Substitutions in a minibinder against a PadR N-terminal domain-containing protein

The target is the transcription regulator PadR N-terminal domain-containing protein from Chloroflexota.

Target sequence: MPRHKRGWSIEGGHRREKRRTPLTVALVEPALLFLINKKERHGYALITALKELGITSIHPSVVYRTLRHMEALGWIDSEWDTENVQGPPRKVFKLSEQGKAAHQTWQEELAKAQKSIHILLEPASEK

Starting binder sequence: QRRRIRRLISLLRRIFIRVFGFDEEDFRDFIYDLASGGLSTIRDYFLSYPEDDDSVPEEDLEEFEEFFEEDLDDESLFEVILQL

Structure prediction before any mutation:
């Protein structure tokens, strides 16, 4: 039973399954907008910061694919930082004005989702 | 040393493209970013690899570890990376 879409099907023991759930993957884009809005970061720093937010078990390819998508939408800009005199340059990301608007839209959507999640987590009522 | 580092980069390319789903451009951006911290950063990435993610074959992880049993230097890594 492989997979990638069944985080809750994990049983203890010997099954080989990915822990990524559809919810975790859906949070990557808003989390990246949130992180880049706080400060400019290169891609590996964003991967580390996602783990610190509790968004774990995400392959770097998902992060970089999301960054490319956001760049194609005009939400973020990238620039090669050549100040690293001892190693290869790093691609650094910053929010555009469209990206700031996308971040704000996501904050509104997350607030709506938070209310829905709160309801889903309430104990059943027998009234 | 360079030849050995080229073999490491080929292994990483195989893992990231075929196993992790990178395309060539994403791999180049990622390896530039990852390698900018040197060989230790590359090793630390795989030491933090989630234990519940078995997508990378064990033989590839074993081959990866063998590269860090010898004294490779960051200068050689940077020279190889910059020519990609």
């Amino acid at each position: 039973m492989p997979r990638h879409k069944r985080g809750w099907s994990i049983e203890g023991g010997h099954r080989r399954e990915k822990r990524r759930t559809p919810l975790t993957v859906a949070l990557v884009e808003p989390a990246l907008l949130f992180l880049i809005n706080k400060k400019e970061r290169h891609g590996y720093a964003l991967i580390t910061a996602l783990k610190e937010l509790g968004i774990t078990s995400i392959h770097p390819s998902v992060v970089y694919r999301t960054l490319r998508h956001m760049e194609a939408l005009g939400w973020i800009d990238s620039e090669w930082d050549t100040e690293n005199v001892q190693g290869p340059p790093r691609k650094v990301f910053k929010l555009s004005e469209q990206g700031k608007a996308a971040h704000q839209t996501w904050q509104e959507e997350l607030a709506k989702a938070q209310k829905s999640i709160h309801i889903l987590l309430e104990p059943a009522s027998e009234k | 040393q360079r030849r050995r580092i080229r073999r490491l980069i080929s292994l990483l390319r195989r893992i990231f493209i075929r196993v992790f789903g990178f395309d060539e451009e994403d791999f180049r951006d990622f390896i530039y970013d990852l390698a900018s911290g040197g060989l230790s950063t590359i090793r630390d990435y795989f030491l933090s690899y989630p234990e519940d993610d078995d997508s990378v074959p064990e033989e590839d992880l074993e081959e990866f570890e063998e590269f860090f049993e010898e004294d490779l230097d960051d200068e050689s890594l940077f020279e190889v990376i910059l020519q990609l």

All structures and effects on binding described here come from computation, not experiment.

Swapping E25I and S48V into the starting binder, the initial baseline, is predicted to weaken binding. Both replace polar helical residues with hydrophobic ones. Neither binder can be placed reliably on the target, so contacts cannot explain the difference.

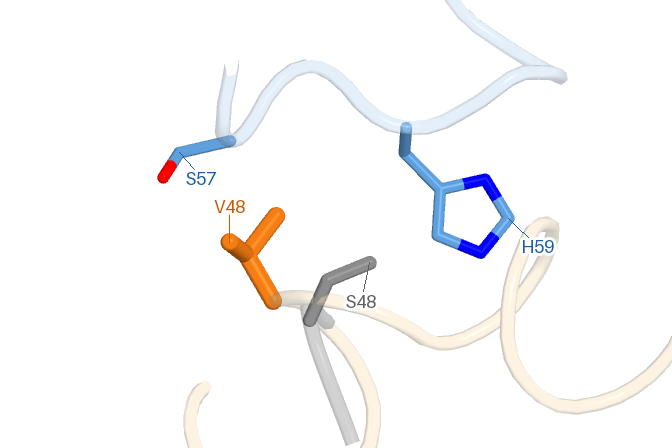
S48V near target S57 and H59, with the old binder superposed on the new pose, the old side chain gray, the new one orange and target residues blue. In every panel, a dashed line is a polar contact in that particular model; the text follows the consensus of the predictions, so the two can differ.

For F30L with D52N, computed binding is essentially unaltered. The mutant trades an aromatic ring in helix 2 for a smaller hydrophobic group and removes a loop charge, but its placement remains uncertain. The baseline stands.

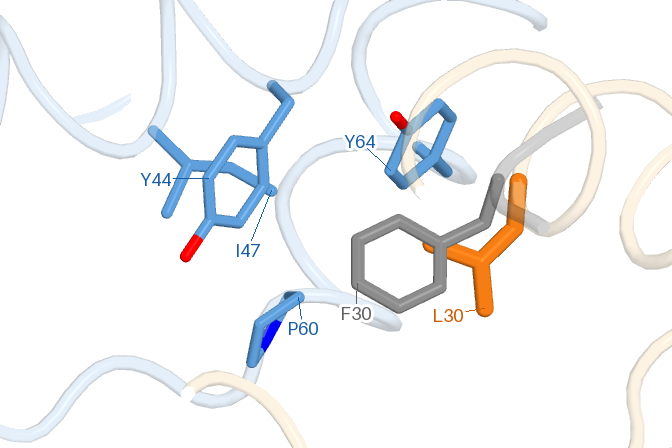
F30L with target Y44, I47, P60 and Y64.

The predicted effect of E51D is neutral. Shortening this acidic loop residue preserves its charge and leaves the binding mode unresolved. It is not adopted.

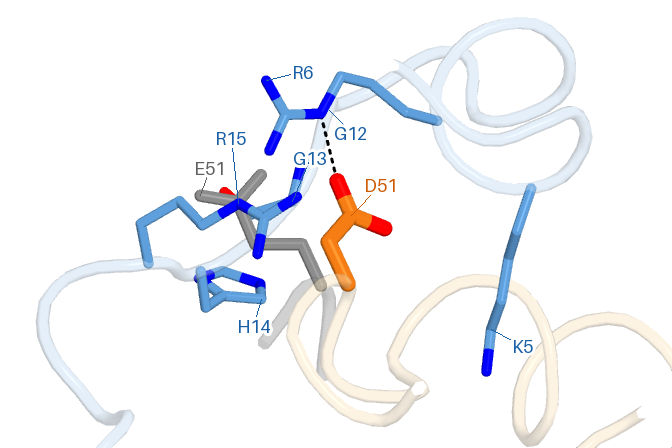
E51D with target K5, R6 and G12 to R15, the old binder superposed on the new pose.

When D29V and S55E are introduced, the modelled complex is weaker. One removes a charge from helix 2 and the other adds one to a loop. There is still no dependable structure to interpret, and both are discarded.

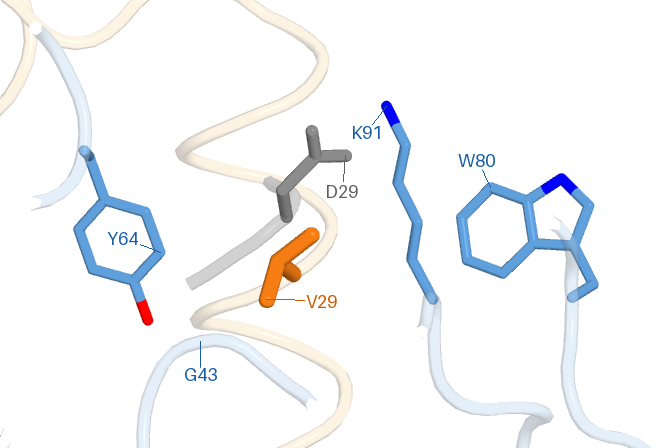
D29V with target G43, Y64, W80 and K91.

Compared with the baseline, the binder carrying G21D, D29S and E51D shows a large gain in predicted affinity. A well-defined complex now emerges. Binder S29, in helix 2, rests against target Y64, where a small neutral side chain may suit the aromatic ring better than a carboxylate. In the loops, binder D21 only grazes target S61 and R65, and D51 makes no lasting contact. E51D alone was neutral, which points toward the other two substitutions without separating them. All three enter the baseline.

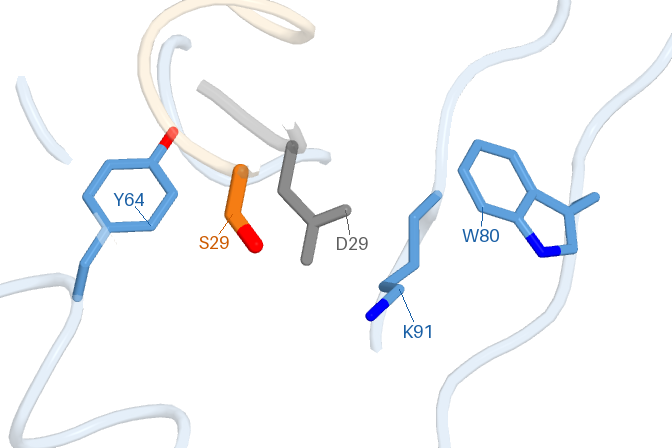
D29S with target Y64, W80 and K91.

Swapping in S29D and Y45E is expected to leave a much weaker binder. In the baseline, binder S29 meets target Y64, and Y45 in helix 3 lies against target Y44 and P60. With carboxylates at both positions, the pose becomes uncertain. Charge may be unwelcome at either ring-lined site, and neither substitution is kept.

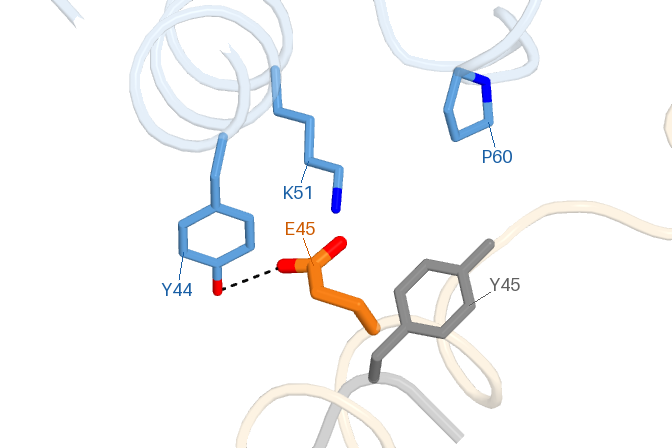
Y45E with target Y44, K51 and P60.

For D52A with I81V, computed binding is much weaker. Binder D52 has no persistent partner, whereas I81 in helix 5 leans on target P88. Trimming it may loosen this hydrophobic contact, but the mutant has no trustworthy pose and a loop effect cannot be excluded. The baseline is retained.

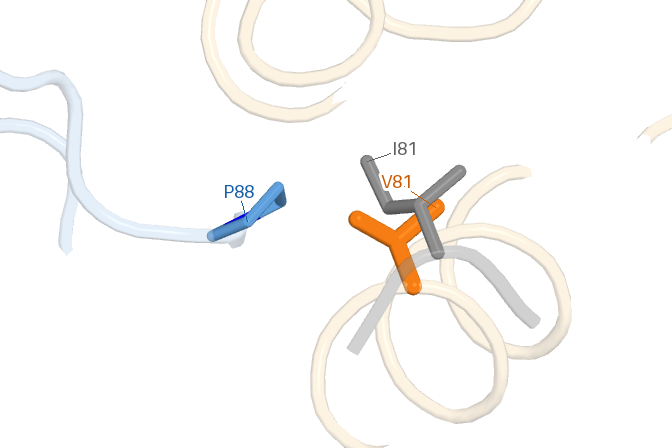
I81V with target P88.

The predicted effect of E25R, P50K and L82F is strongly detrimental. Binder E25 lies against target R68, so arginine would bring like charges together. Binder L82 contacts target P88, where phenylalanine may fit poorly, while loop residue P50 has no regular partner. The defined pose disappears, no single cause can be assigned, and the mutant is dropped.

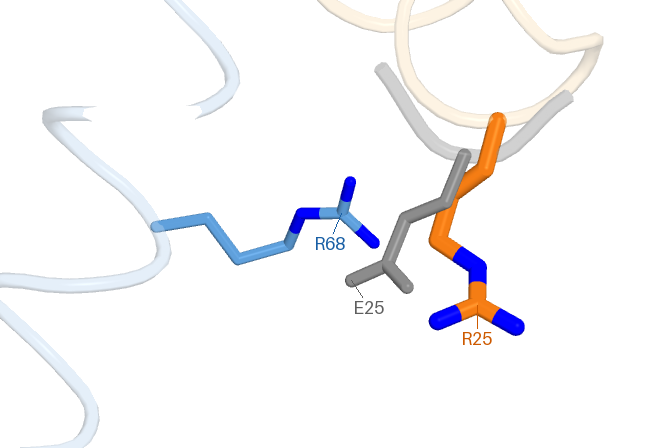
E25R with target R68.

When E25D is introduced alone, the modelled complex is much weaker. The contact of binder E25 with target R68 gives way to an uncertain placement, although the charge is unchanged. The reach of glutamate, or its greater helix propensity, therefore seems to matter. E25 stays.

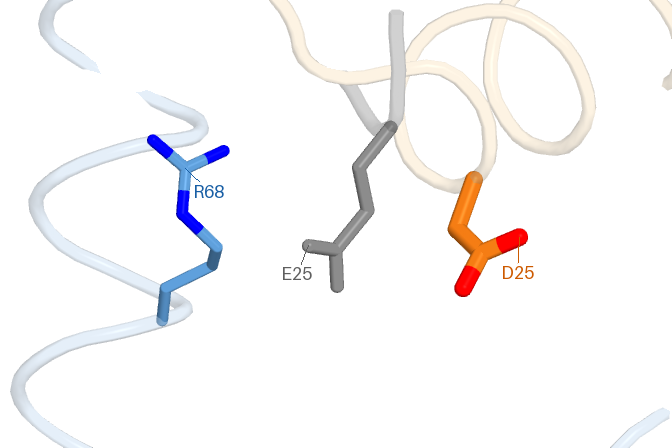
E25D with target R68.

Relative to the baseline, the binder carrying Y45E and D52H gains predicted affinity. Binder Y45 lay against target Y44 and P60; E45 gives up P60 but keeps Y44 and adds a hydrogen bond to it. Position 52 has no stable partner before or after. The gain comes despite lost contacts of binder F30 with target I47 and binder Y32 with target P88. The hydrogen bond may contribute, though its effect is not isolated. Because E45 is tolerated here, S29D becomes the likelier cause of the earlier S29D/Y45E loss. This mutant is the new baseline.

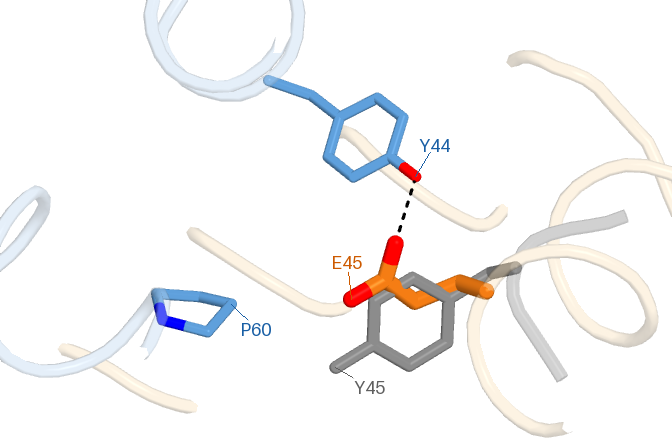
Y45E with target Y44 and P60.

Swapping in D26P, D33S and H52M is predicted to weaken binding greatly. Binder D26 contacts target Y64 and forms a salt bridge with R68, while binder D33 hydrogen-bonds to target Y64 and the G43 backbone. Proline removes the charge and may distort helix 2, and serine may be too short to reach both partners. H52 has no consistent contact to lose. The mutant cannot be positioned reliably and is set aside.

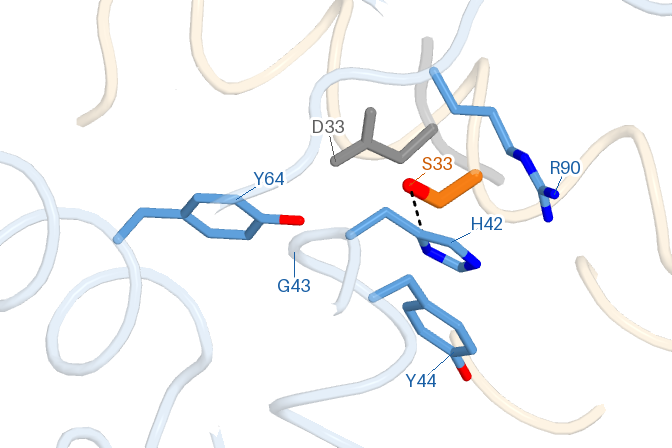
D33S with target H42, G43, Y44, Y64 and R90.

For D54W, computed binding is tighter. This binder loop position exchanges a salt bridge with target R6 for a glancing contact with target W8. The pose shifts: binder F20 gains target P60 and binder F30 regains target I47, while binder Y49 leaves P60. The benefit may come from this reseating more than from the tryptophan's own contact. D54W joins the baseline.

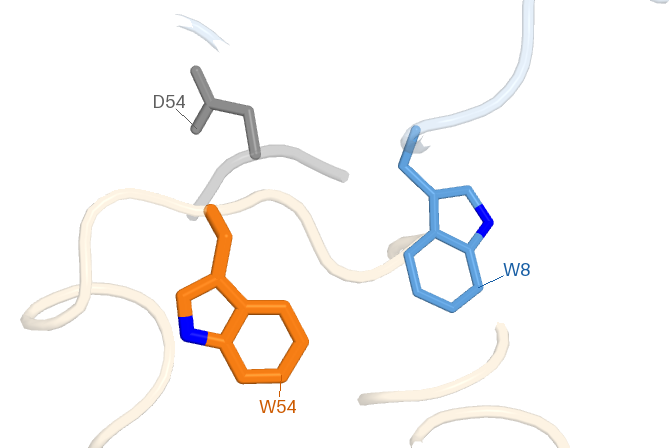
D54W with target W8, the old binder superposed on the new pose.

The predicted effect of D53Y with W54D is favorable. The light contact with target W8 goes, and neither loop position engages the target consistently. The pose moves again, returning binder Y49 to target P60 and bringing binder H52 against target H59 with a hydrogen bond. Since W54D restores the aspartate, this mutant differs from the lower-ranked Y45E/D52H design only by D53Y. The tyrosine thus appears to help indirectly, perhaps by reshaping the loop. Both substitutions are carried forward.

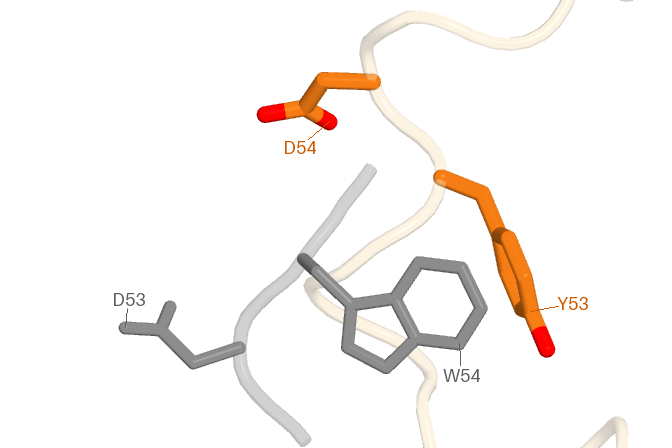
D53Y and W54D, the old binder superposed on the new pose, with no target residue close enough to be drawn.

When F22H, D26A and F78L are introduced, the modelled complex is much weaker. Binder F22 covered target P60 and S61, but the more polar histidine holds neither. Binder A26 contacts target Y64 and R65 but loses the R68 salt bridge, and binder L78 keeps target P88 but not G87. Binder F20 also leaves target H59 and P60, and its backbone hydrogen bond to target S61 passes to binder V19. New contacts of binder F20 with target S61 and binder D23 with target R65 apparently do not compensate. The baseline is unchanged.

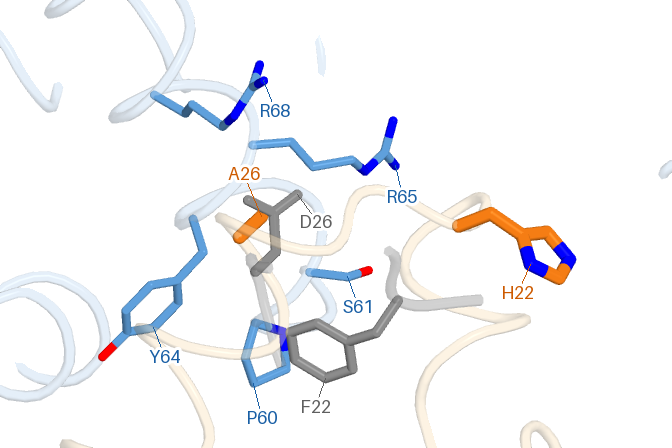
D26A and F22H with target P60, S61, Y64, R65 and R68.

Against the baseline, the binder carrying G37Q shows about the same predicted affinity. Binder G37, in helix 2, only skims target R90, and glutamine adds equally faint contacts with target H42 and Y44. There seems to be room for a side chain but little for it to grip. Glycine is kept.

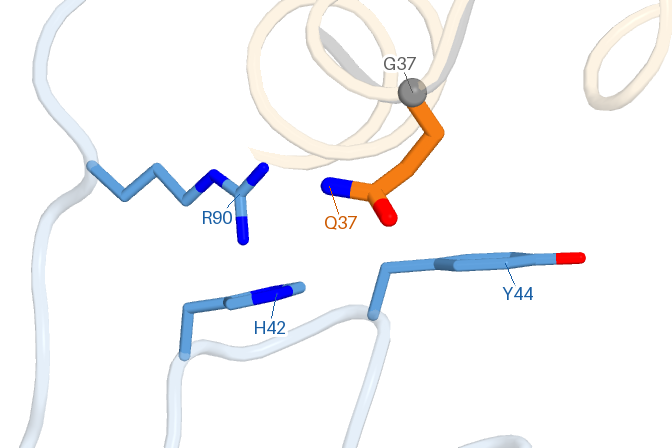
G37Q with target H42, Y44 and R90, the old binder superposed on the new pose.

Swapping in S29D and F78D is expected to leave a far weaker binder. Binder D29 stays against target Y64 and gains a salt bridge with target K91. Binder D78 remains beside target G87 and P88, but offers a charge where an aromatic ring lay. As the pose shifts, binder F30 loses target I47, binder Y32 loses its hydrogen bond to the target P89 backbone, and binder D33 no longer lies against target Y64. The cost of desolvating either carboxylate may outweigh the new salt bridge. Neither is adopted.

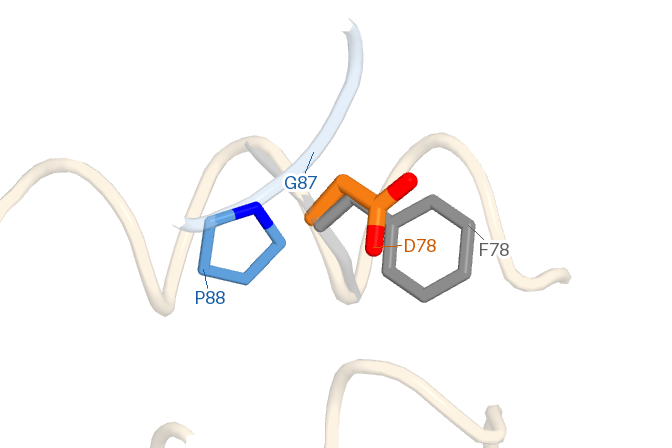
F78D with target G87 and P88, the old binder superposed on the new pose.

The best design overall is the D53Y/W54D mutant, which differs from the start by G21D, D29S, Y45E, E51D, D52H and D53Y. Its interface is modelled with confidence, and its predicted binding is far stronger than that of the starting binder.

Final sequence: QRRRIRRLISLLRRIFIRVFDFDEEDFRSFIYDLASGGLSTIRDEFLSYPDHYDSVPEEDLEEFEEFFEEDLDDESLFEVILQL

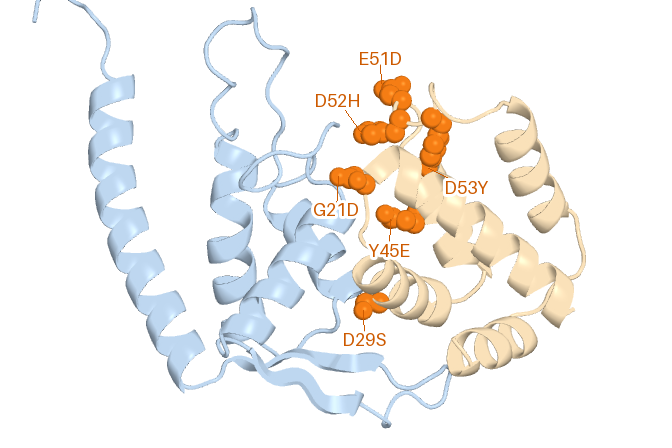
The whole final complex, with the target pale blue, the binder pale orange and side chains that differ from the start as orange spheres.

The predictions favor a binder whose helix 2 surrounds target Y64 with a small neutral residue at 29, an aromatic F30 that also reaches target Y44, I47 and P60, and a hydrogen-bonding D33. Binder Y32 and S36 extend this face with hydrogen bonds to the target P89 backbone and R90. Target R68 is best met by acidic residues, with salt bridges from binder D23 and D26 and specifically glutamate at 25.

On either side, the models favor bulky nonpolar groups against target prolines: binder F20, F22 and Y49 on P60, and binder F78, I81 and L82 on P88. Target Y44 accepts binder L34, T41 and a hydrogen-bonding E45, while target H59 pairs with binder H52, apparently helped by tyrosine at 53. The changes to avoid are shortening E25 and, on the less certain evidence of combined substitutions, placing aspartate at 29, removing the carboxylates at 25, 26 or 33, and making the side chains that cover the prolines smaller or more polar.